# Side-chain preferences of a minibinder against an Acinetobacter nucleoside channel

The nucleoside-specific channel-forming protein of Acinetobacter presents a chemically mixed site, built mostly from strands and loops, where aromatic rings lie among amides and charged groups. A binder must cover nonpolar surface without stripping water from polar groups and leaving them unpaired. Structures and binding outcomes alike are computed here, and none is measured.

Target sequence: MSLKSLSTVFLAATTLLGVQQANADVNATLWGIYSNNIKFSPKTVENAYLELEYYGQTGPIDWYGYFDAPKYFGGNDNIKGVWDKDGSKLFAENQPKVSFNRLTGKDLSVGPFKDWFFATDWIVDAGGHSNNSQNTLYYGLGTSIDTHTKLGMNVNVFAKQQWENYGAPNSYTSDDGGRLQVQFFYPLYSFNNGASLNYFTFTNYDFGSKLGDKDPNRTNEALVSTHVFSYNMKHLRLFTAARYFHNGGQFKDGAIANWGNGDFVQNSNGWGYYVAAGYQF

Starting minibinder, 71 residues: GKVKTYEDDDFIIVLEEKEDEYGKYYYIYYYDKNTGKLFQGSPMRKKHIPDDPEELKVFVNMLKEMMFKNY

Folding the sequences together gives this model.
């Protein structure tokens, strides 16, 4: 990342935090993240990167999102493929959702389904070329589920639209199947000094996609399950995570690919790991 | 009805009681006095809501953070 690009990212983050502080209904964390054996691409990825993560609530709208600077620490030749040194310098995901209970002022619960949402998830990988870029939108319906325990549970069912997926022939598709998302969260422990330990997990199952119809190296389904343990103080944030991939990134595990330097076998199944430290403003 | 359960110089926490076929459940509201913004959490059963005021404050922040995060 050039010095000018880094300064632009830092300025944008500072401006966003200033606006959010004035409203106090949005929280932001600046993370340093190390990841190993990540399988969202044909070859596994090891990387250290910077992330600005934010979440909050404004009236009926819940906000969650983040911006990554994947190459902030100089990049790595081992991040071949979608995140190579000529690839994206900015990855962004934004997931606003609208609570129907809060929107209407009514309790719309039906049995264990206590709230209902219109949910969205917009993913942008801002690469310089089609084969380094992603632009994908999920939209659909969600619900919060009462488990009668401390375990929180949400389920979202999405339709998917693609405008770009790393140069695949079927990257532009207005109807690219759907996603089932199941989320759990569990407050593990509260310490006397106000710190906490938390467990969060979510599983995304993509299905019915057309991405693999014309590309033997892509798939029409994928499953990615993420498990996070976090330690949170007022400002200090730490997490470790394990992520399980089945055809991560909708790249077909075991397929033979060639990027111009001979054949290799795609490796998109298995476990990857994260450790991170951050500061919440 | 709504019952104020915690208040300090910065925050008010309110529980709103509701009832369904399984008994009583509660919405947790978190009001920031400095900004005037109101956060409404997902509903839950009373036995899972801490009685201790300091523990309740930490618990509400934990739930808020956990319910929105997607990594």

Each design mutates the template, meaning the best binder so far. The first template is the starting sequence, which has no reliably predicted position on the target.

Design 1. L38Y replaces a leucine in the binder's fourth strand, with no assignable contacts, by a larger aromatic residue. The design scores below the template. Its placement is also uncertain, so contacts cannot explain the loss.

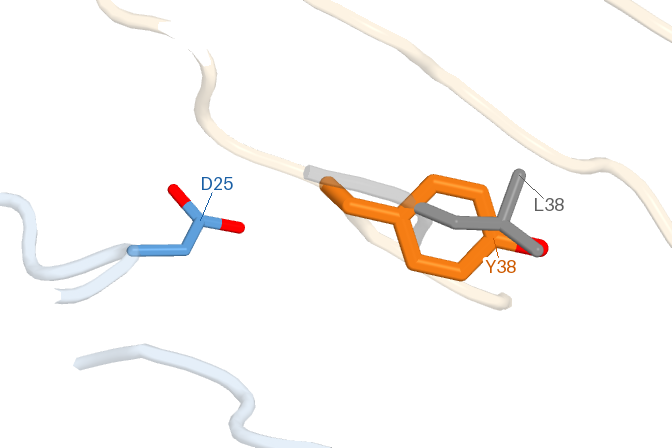
L38Y is shown with target Asp25, with the old side chain in gray, the new one in orange and the target in blue. These views use one predicted model apiece and draw its polar contacts as dashes; a bond that most other predictions lack is treated as absent in the text.

Design 2. Y25H in the third strand and T35H in a loop introduce imidazole rings at positions without known partners. The result is a predicted loss. No dependable binding mode emerges, and the two effects cannot be separated.

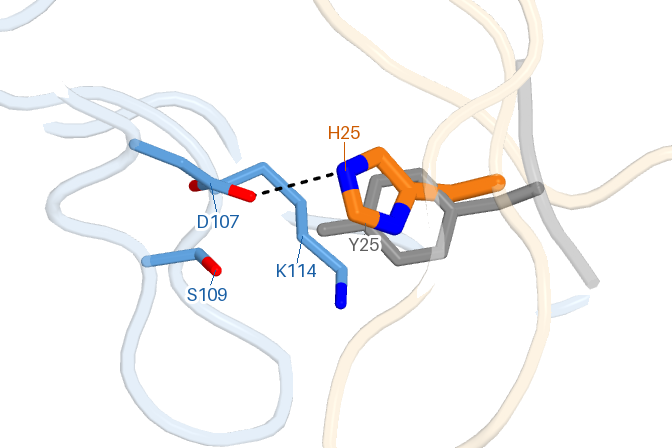
Y25H is shown with target Asp107, Ser109 and Lys114.

Design 3. Y27W enlarges a ring in the third strand, while F39L removes one from the fourth; neither original residue has defined contacts. The pair scores below the template. The complex stays unresolved and offers no structural explanation.

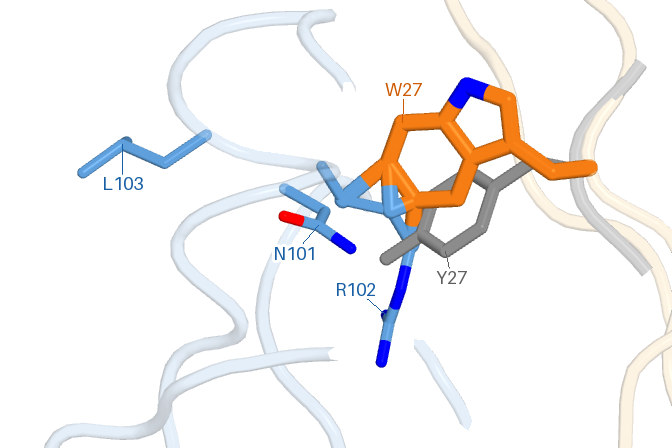
Y27W is shown with target Asn101, Arg102 and Leu103, with the old binder laid onto the new pose.

Design 4. D20E lengthens an acidic loop residue and Y25F removes a hydroxyl from the third strand, again with no established contacts. These conservative mutations bring a predicted loss. Placement remains uncertain, and the starting sequence is still the template.

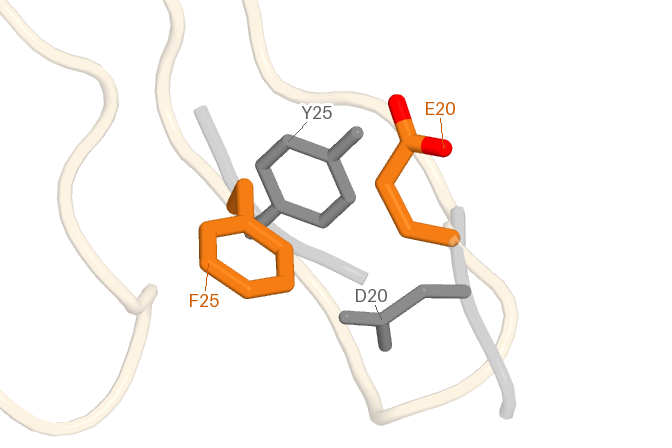
Y25F and D20E are shown with the old binder laid onto the new pose and no target residue close enough to draw.

Design 5. S42Y exchanges a small loop serine, whose partners are undefined, for tyrosine. This gives a predicted gain and becomes the template. The binder now adopts a well-defined position, with its Tyr42 lying against target Ser144, Gly152 and Phe185 and hydrogen bonding to the backbone of target Ile145 and Met153. Tyrosine plausibly anchors the loop because its ring covers the space over a glycine while its hydroxyl can pair with main-chain groups.

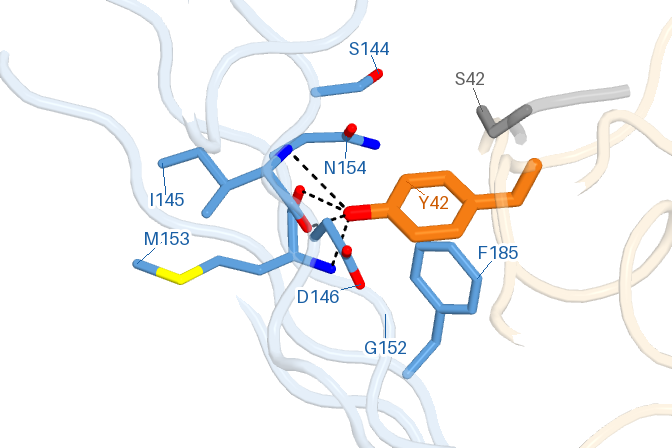
S42Y is shown with target Ser144, Ile145, Gly152, Met153 and Phe185.

Design 6. M66V shortens a helix residue that touches target Phe185, Tyr186, Pro187, Asn198 and Phe200. N70D puts a charge on a loop residue that hydrogen bonds to target Gln95 and rests against Gln181 and Gln183. The design scores far below the template and loses its defined placement. Valine may be too short for this largely nonpolar patch, and aspartate lacks the amide's hydrogen-bond donor, but either mutation could be responsible.

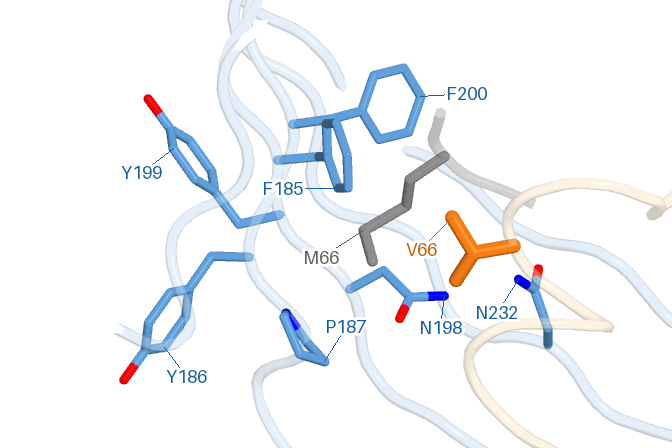
M66V is laid onto the earlier pose beside target Phe185, Tyr186, Pro187, Asn198 and Phe200.

Design 7. R45Y replaces a loop arginine that forms a salt bridge with target Asp146 but also lies near the positive target Lys114. A large predicted loss follows, and the binder can no longer be placed reliably. The salt bridge probably contributes more than the nearby repulsion costs.

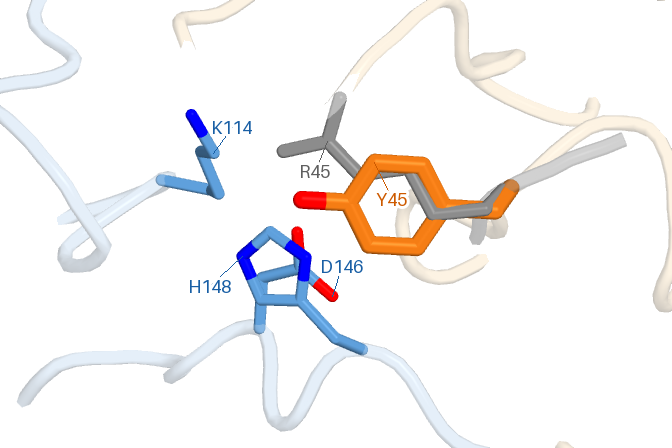
R45Y is laid onto the earlier pose beside target Lys114, Asp146 and His148.

Design 8. Y27L removes a strand tyrosine that hydrogen bonds to the backbone of target Lys114. F68H alters a loop ring that contacts target Tyr55, Gly56, Gln57, Asp62 and Tyr64. The design scores about level with the template, which is retained. Binder Leu27 finds no steady partner, and His68 keeps only target Tyr55 and Asp62. Binder Asn70 gains target Phe202, while binder Tyr71 trades target Tyr66 for Phe200 and Val228. This repacking may offset the lost contacts.

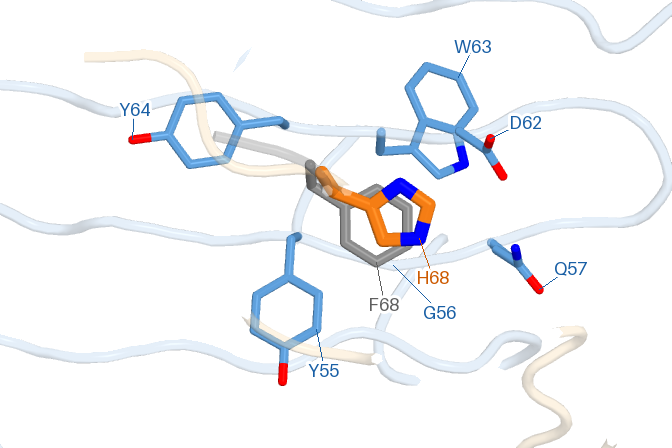
F68H is shown with target Tyr55, Gly56, Gln57, Asp62 and Tyr64.

Design 9. Q40N shortens a fourth-strand glutamine that leans on target Arg102 and hydrogen bonds through its own backbone to target Gln57. The design scores below the template, and its position becomes uncertain. Since the amide is preserved, the extra reach of glutamine is probably what matters.

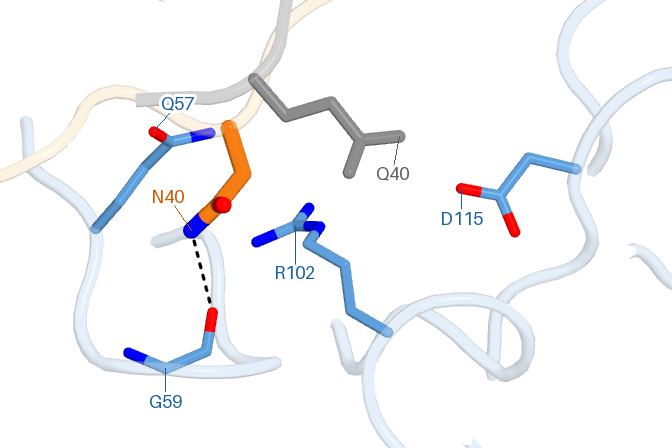
Q40N is shown with target Gln57, Gly59, Arg102 and Asp115.

Design 10. D20E extends a loop aspartate that pairs with target Lys114 and sits near the like-charged target Asp146. N70F puts a ring in place of the amide that meets target Gln95, Gln181 and Gln183. Together they produce a large predicted loss, with no settled binding mode. Phenylalanine may leave those glutamines short of polar partners, although D20E could also contribute.

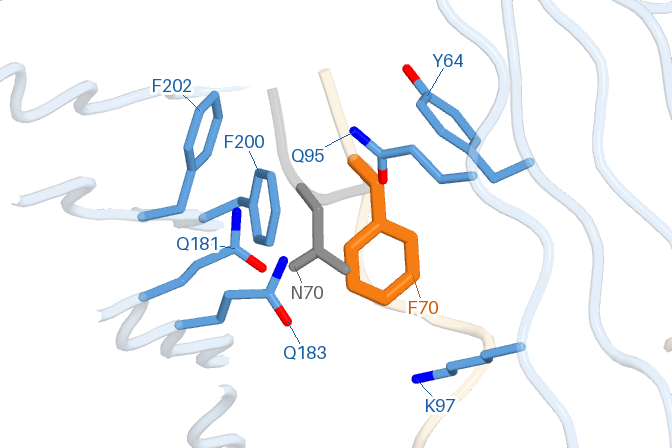
N70F is shown with target Tyr64, Gln95, Gln181, Gln183 and Phe202.

Design 11. E65D shortens a helix glutamate that hydrogen bonds to target Tyr55 and Gln280 and forms a salt bridge with target Arg237. The design scores far above the template and replaces it. Binder Asp65 keeps target Tyr55 and Arg237 and hydrogen bonds to Asn232, while binder Asn70 and Tyr71 gain packing against target Phe202 and Phe200, respectively. The shorter acid may let the helix and the tail after it sit more snugly while preserving the charge pair.

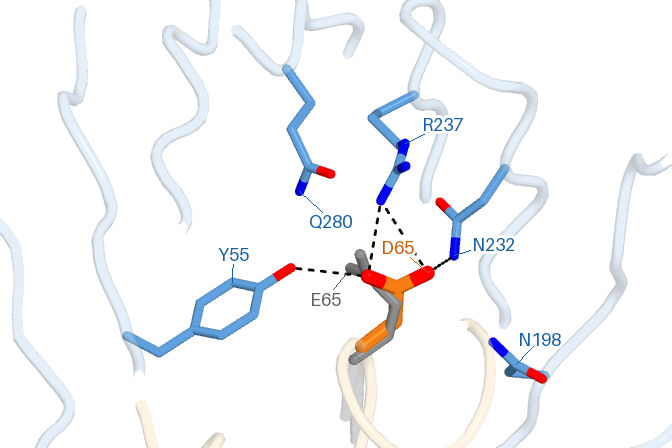
E65D is shown with target Tyr55, Asn198, Asn232, Arg237 and Gln280.

Design 12. M62S trims a helix methionine lying against target Pro187, Tyr189, Ser196 and Asn198. Y71R replaces the terminal tyrosine, which touches target Tyr64, Tyr66, Phe200, Phe202 and Phe239 and bonds through its backbone to Arg243. The outcome is a predicted gain, and both mutations are carried forward. Binder Ser62 hydrogen bonds to target Ser196 and Asn198. Binder Arg71 forms salt bridges with target Glu51 and Glu53, hydrogen bonds to Tyr64 and, through its backbone, to Asn204, and still lies against Tyr64, Tyr66 and Phe202. Both appear to satisfy polar groups on the target, but this comparison cannot divide the credit.

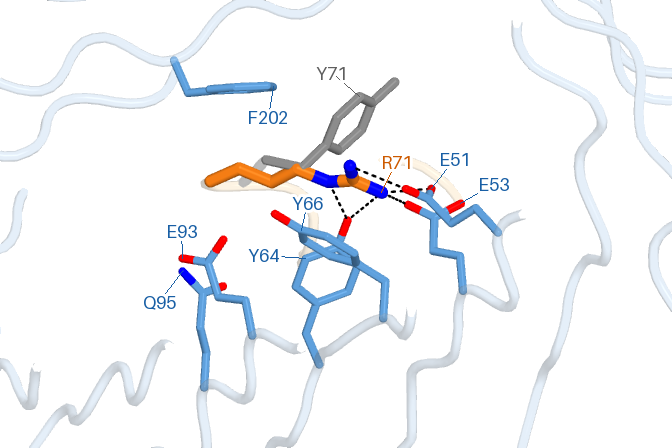
Y71R is shown with target Glu51, Glu53, Tyr64, Tyr66 and Phe202.

Design 13. F39Y adds a hydroxyl to a fourth-strand ring that rests on target Gln57. The prediction is essentially unchanged, and the template keeps Phe39. Tyrosine makes the same contact, suggesting that its hydroxyl finds no useful partner.

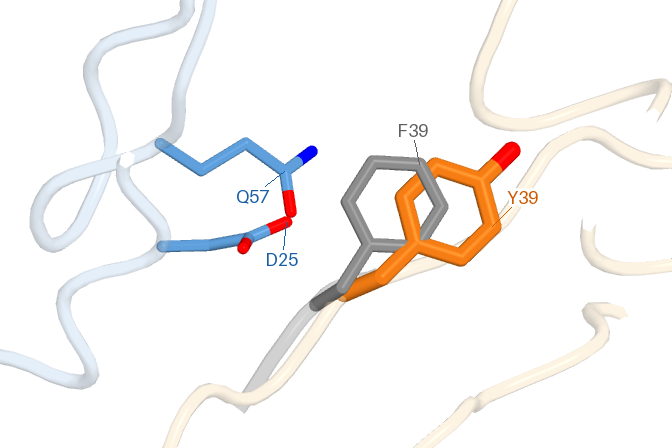
F39Y is shown with target Asp25 and Gln57.

Design 14. S62M restores methionine in place of the helix serine that hydrogen bonds to target Ser196 and Asn198. The predicted loss is large. Methionine touches both residues and target Pro187 but makes neither hydrogen bond. Despite new bonds from binder Asp65 and Arg71, binder Leu63, Met67 and Phe68 lose contacts with target Pro187, Gln183 and Tyr64, respectively. This reversal isolates the value of Ser62 in a binder carrying Arg71, probably as a polar residue small enough to let its neighbors settle.

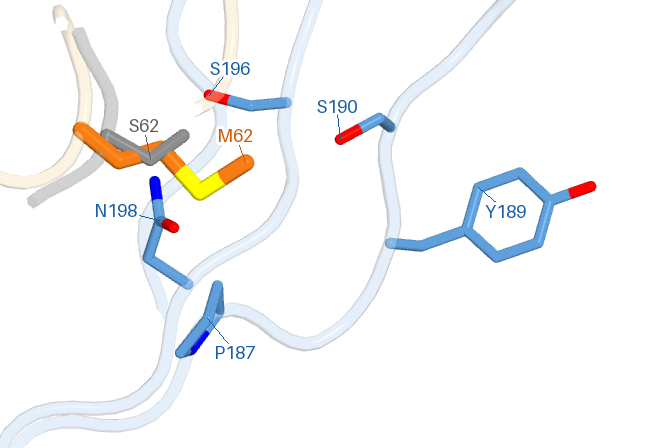
S62M is shown with target Pro187, Tyr189, Ser190, Ser196 and Asn198.

Design 15. Y27R replaces the strand tyrosine bonded to the backbone of target Lys114. M67Q changes a helix methionine that touches target Phe185 and bonds through its backbone to target Gln183. The design scores above the template and succeeds it. Binder Arg27 keeps the backbone bond and adds a salt bridge with target Asp115. Binder Gln67 stays against target Phe185, its backbone now bonding to target Asn154, while binder Asp65, Phe68 and Lys69 give up some contact. The new charge pair is a plausible cause, though neither mutation is tested alone.

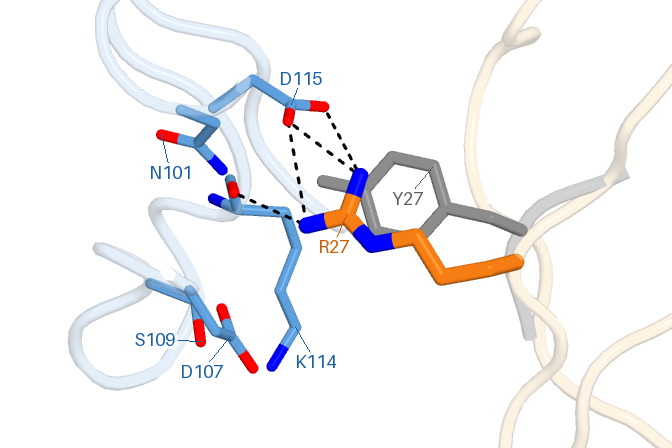
Y27R is shown with target Asn101, Asp107, Ser109, Lys114 and Asp115.

Design 15 is the best overall. It carries Y27R, S42Y, M62S, E65D, M67Q and Y71R, scores far above the start and has a confidently predicted interface.

Final sequence: GKVKTYEDDDFIIVLEEKEDEYGKYYRIYYYDKNTGKLFQGYPMRKKHIPDDPEELKVFVNSLKDMQFKNR

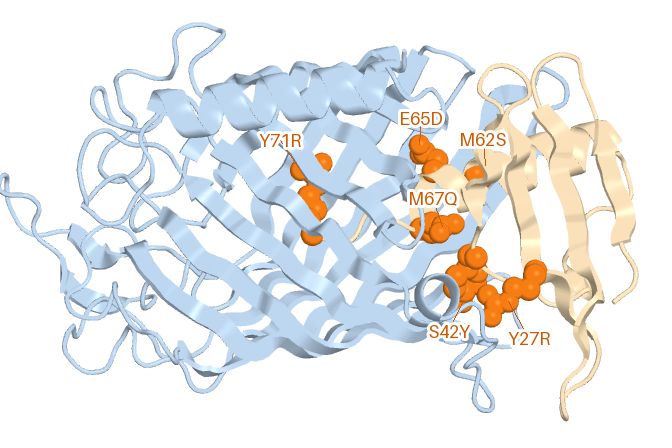
The final complex is shown with the target in pale blue, the binder in pale orange and the side chains that differ from the start as orange spheres.

The predictions favor a binder that combines packing with polar groups of suitable reach. Single mutations give the clearest support for binder Tyr42 against the target backbone near Gly152, a small hydrogen-bonding Ser62 beside target Ser196 and Asn198, and the short acid Asp65 at target Arg237. They also favor keeping binder Arg45 opposite target Asp146 and the full length of binder Gln40 beside target Arg102.

Paired mutations give more tentative support for arginines at binder positions 27 and 71, facing target carboxylates, methionine at 66 over the patch around target Phe185, and asparagine at 70 among the target's glutamines. The predictions argue against methionine at binder position 62, glutamate at 65, asparagine at 40 and an uncharged ring at 45, and they show no benefit from a hydroxyl at 39.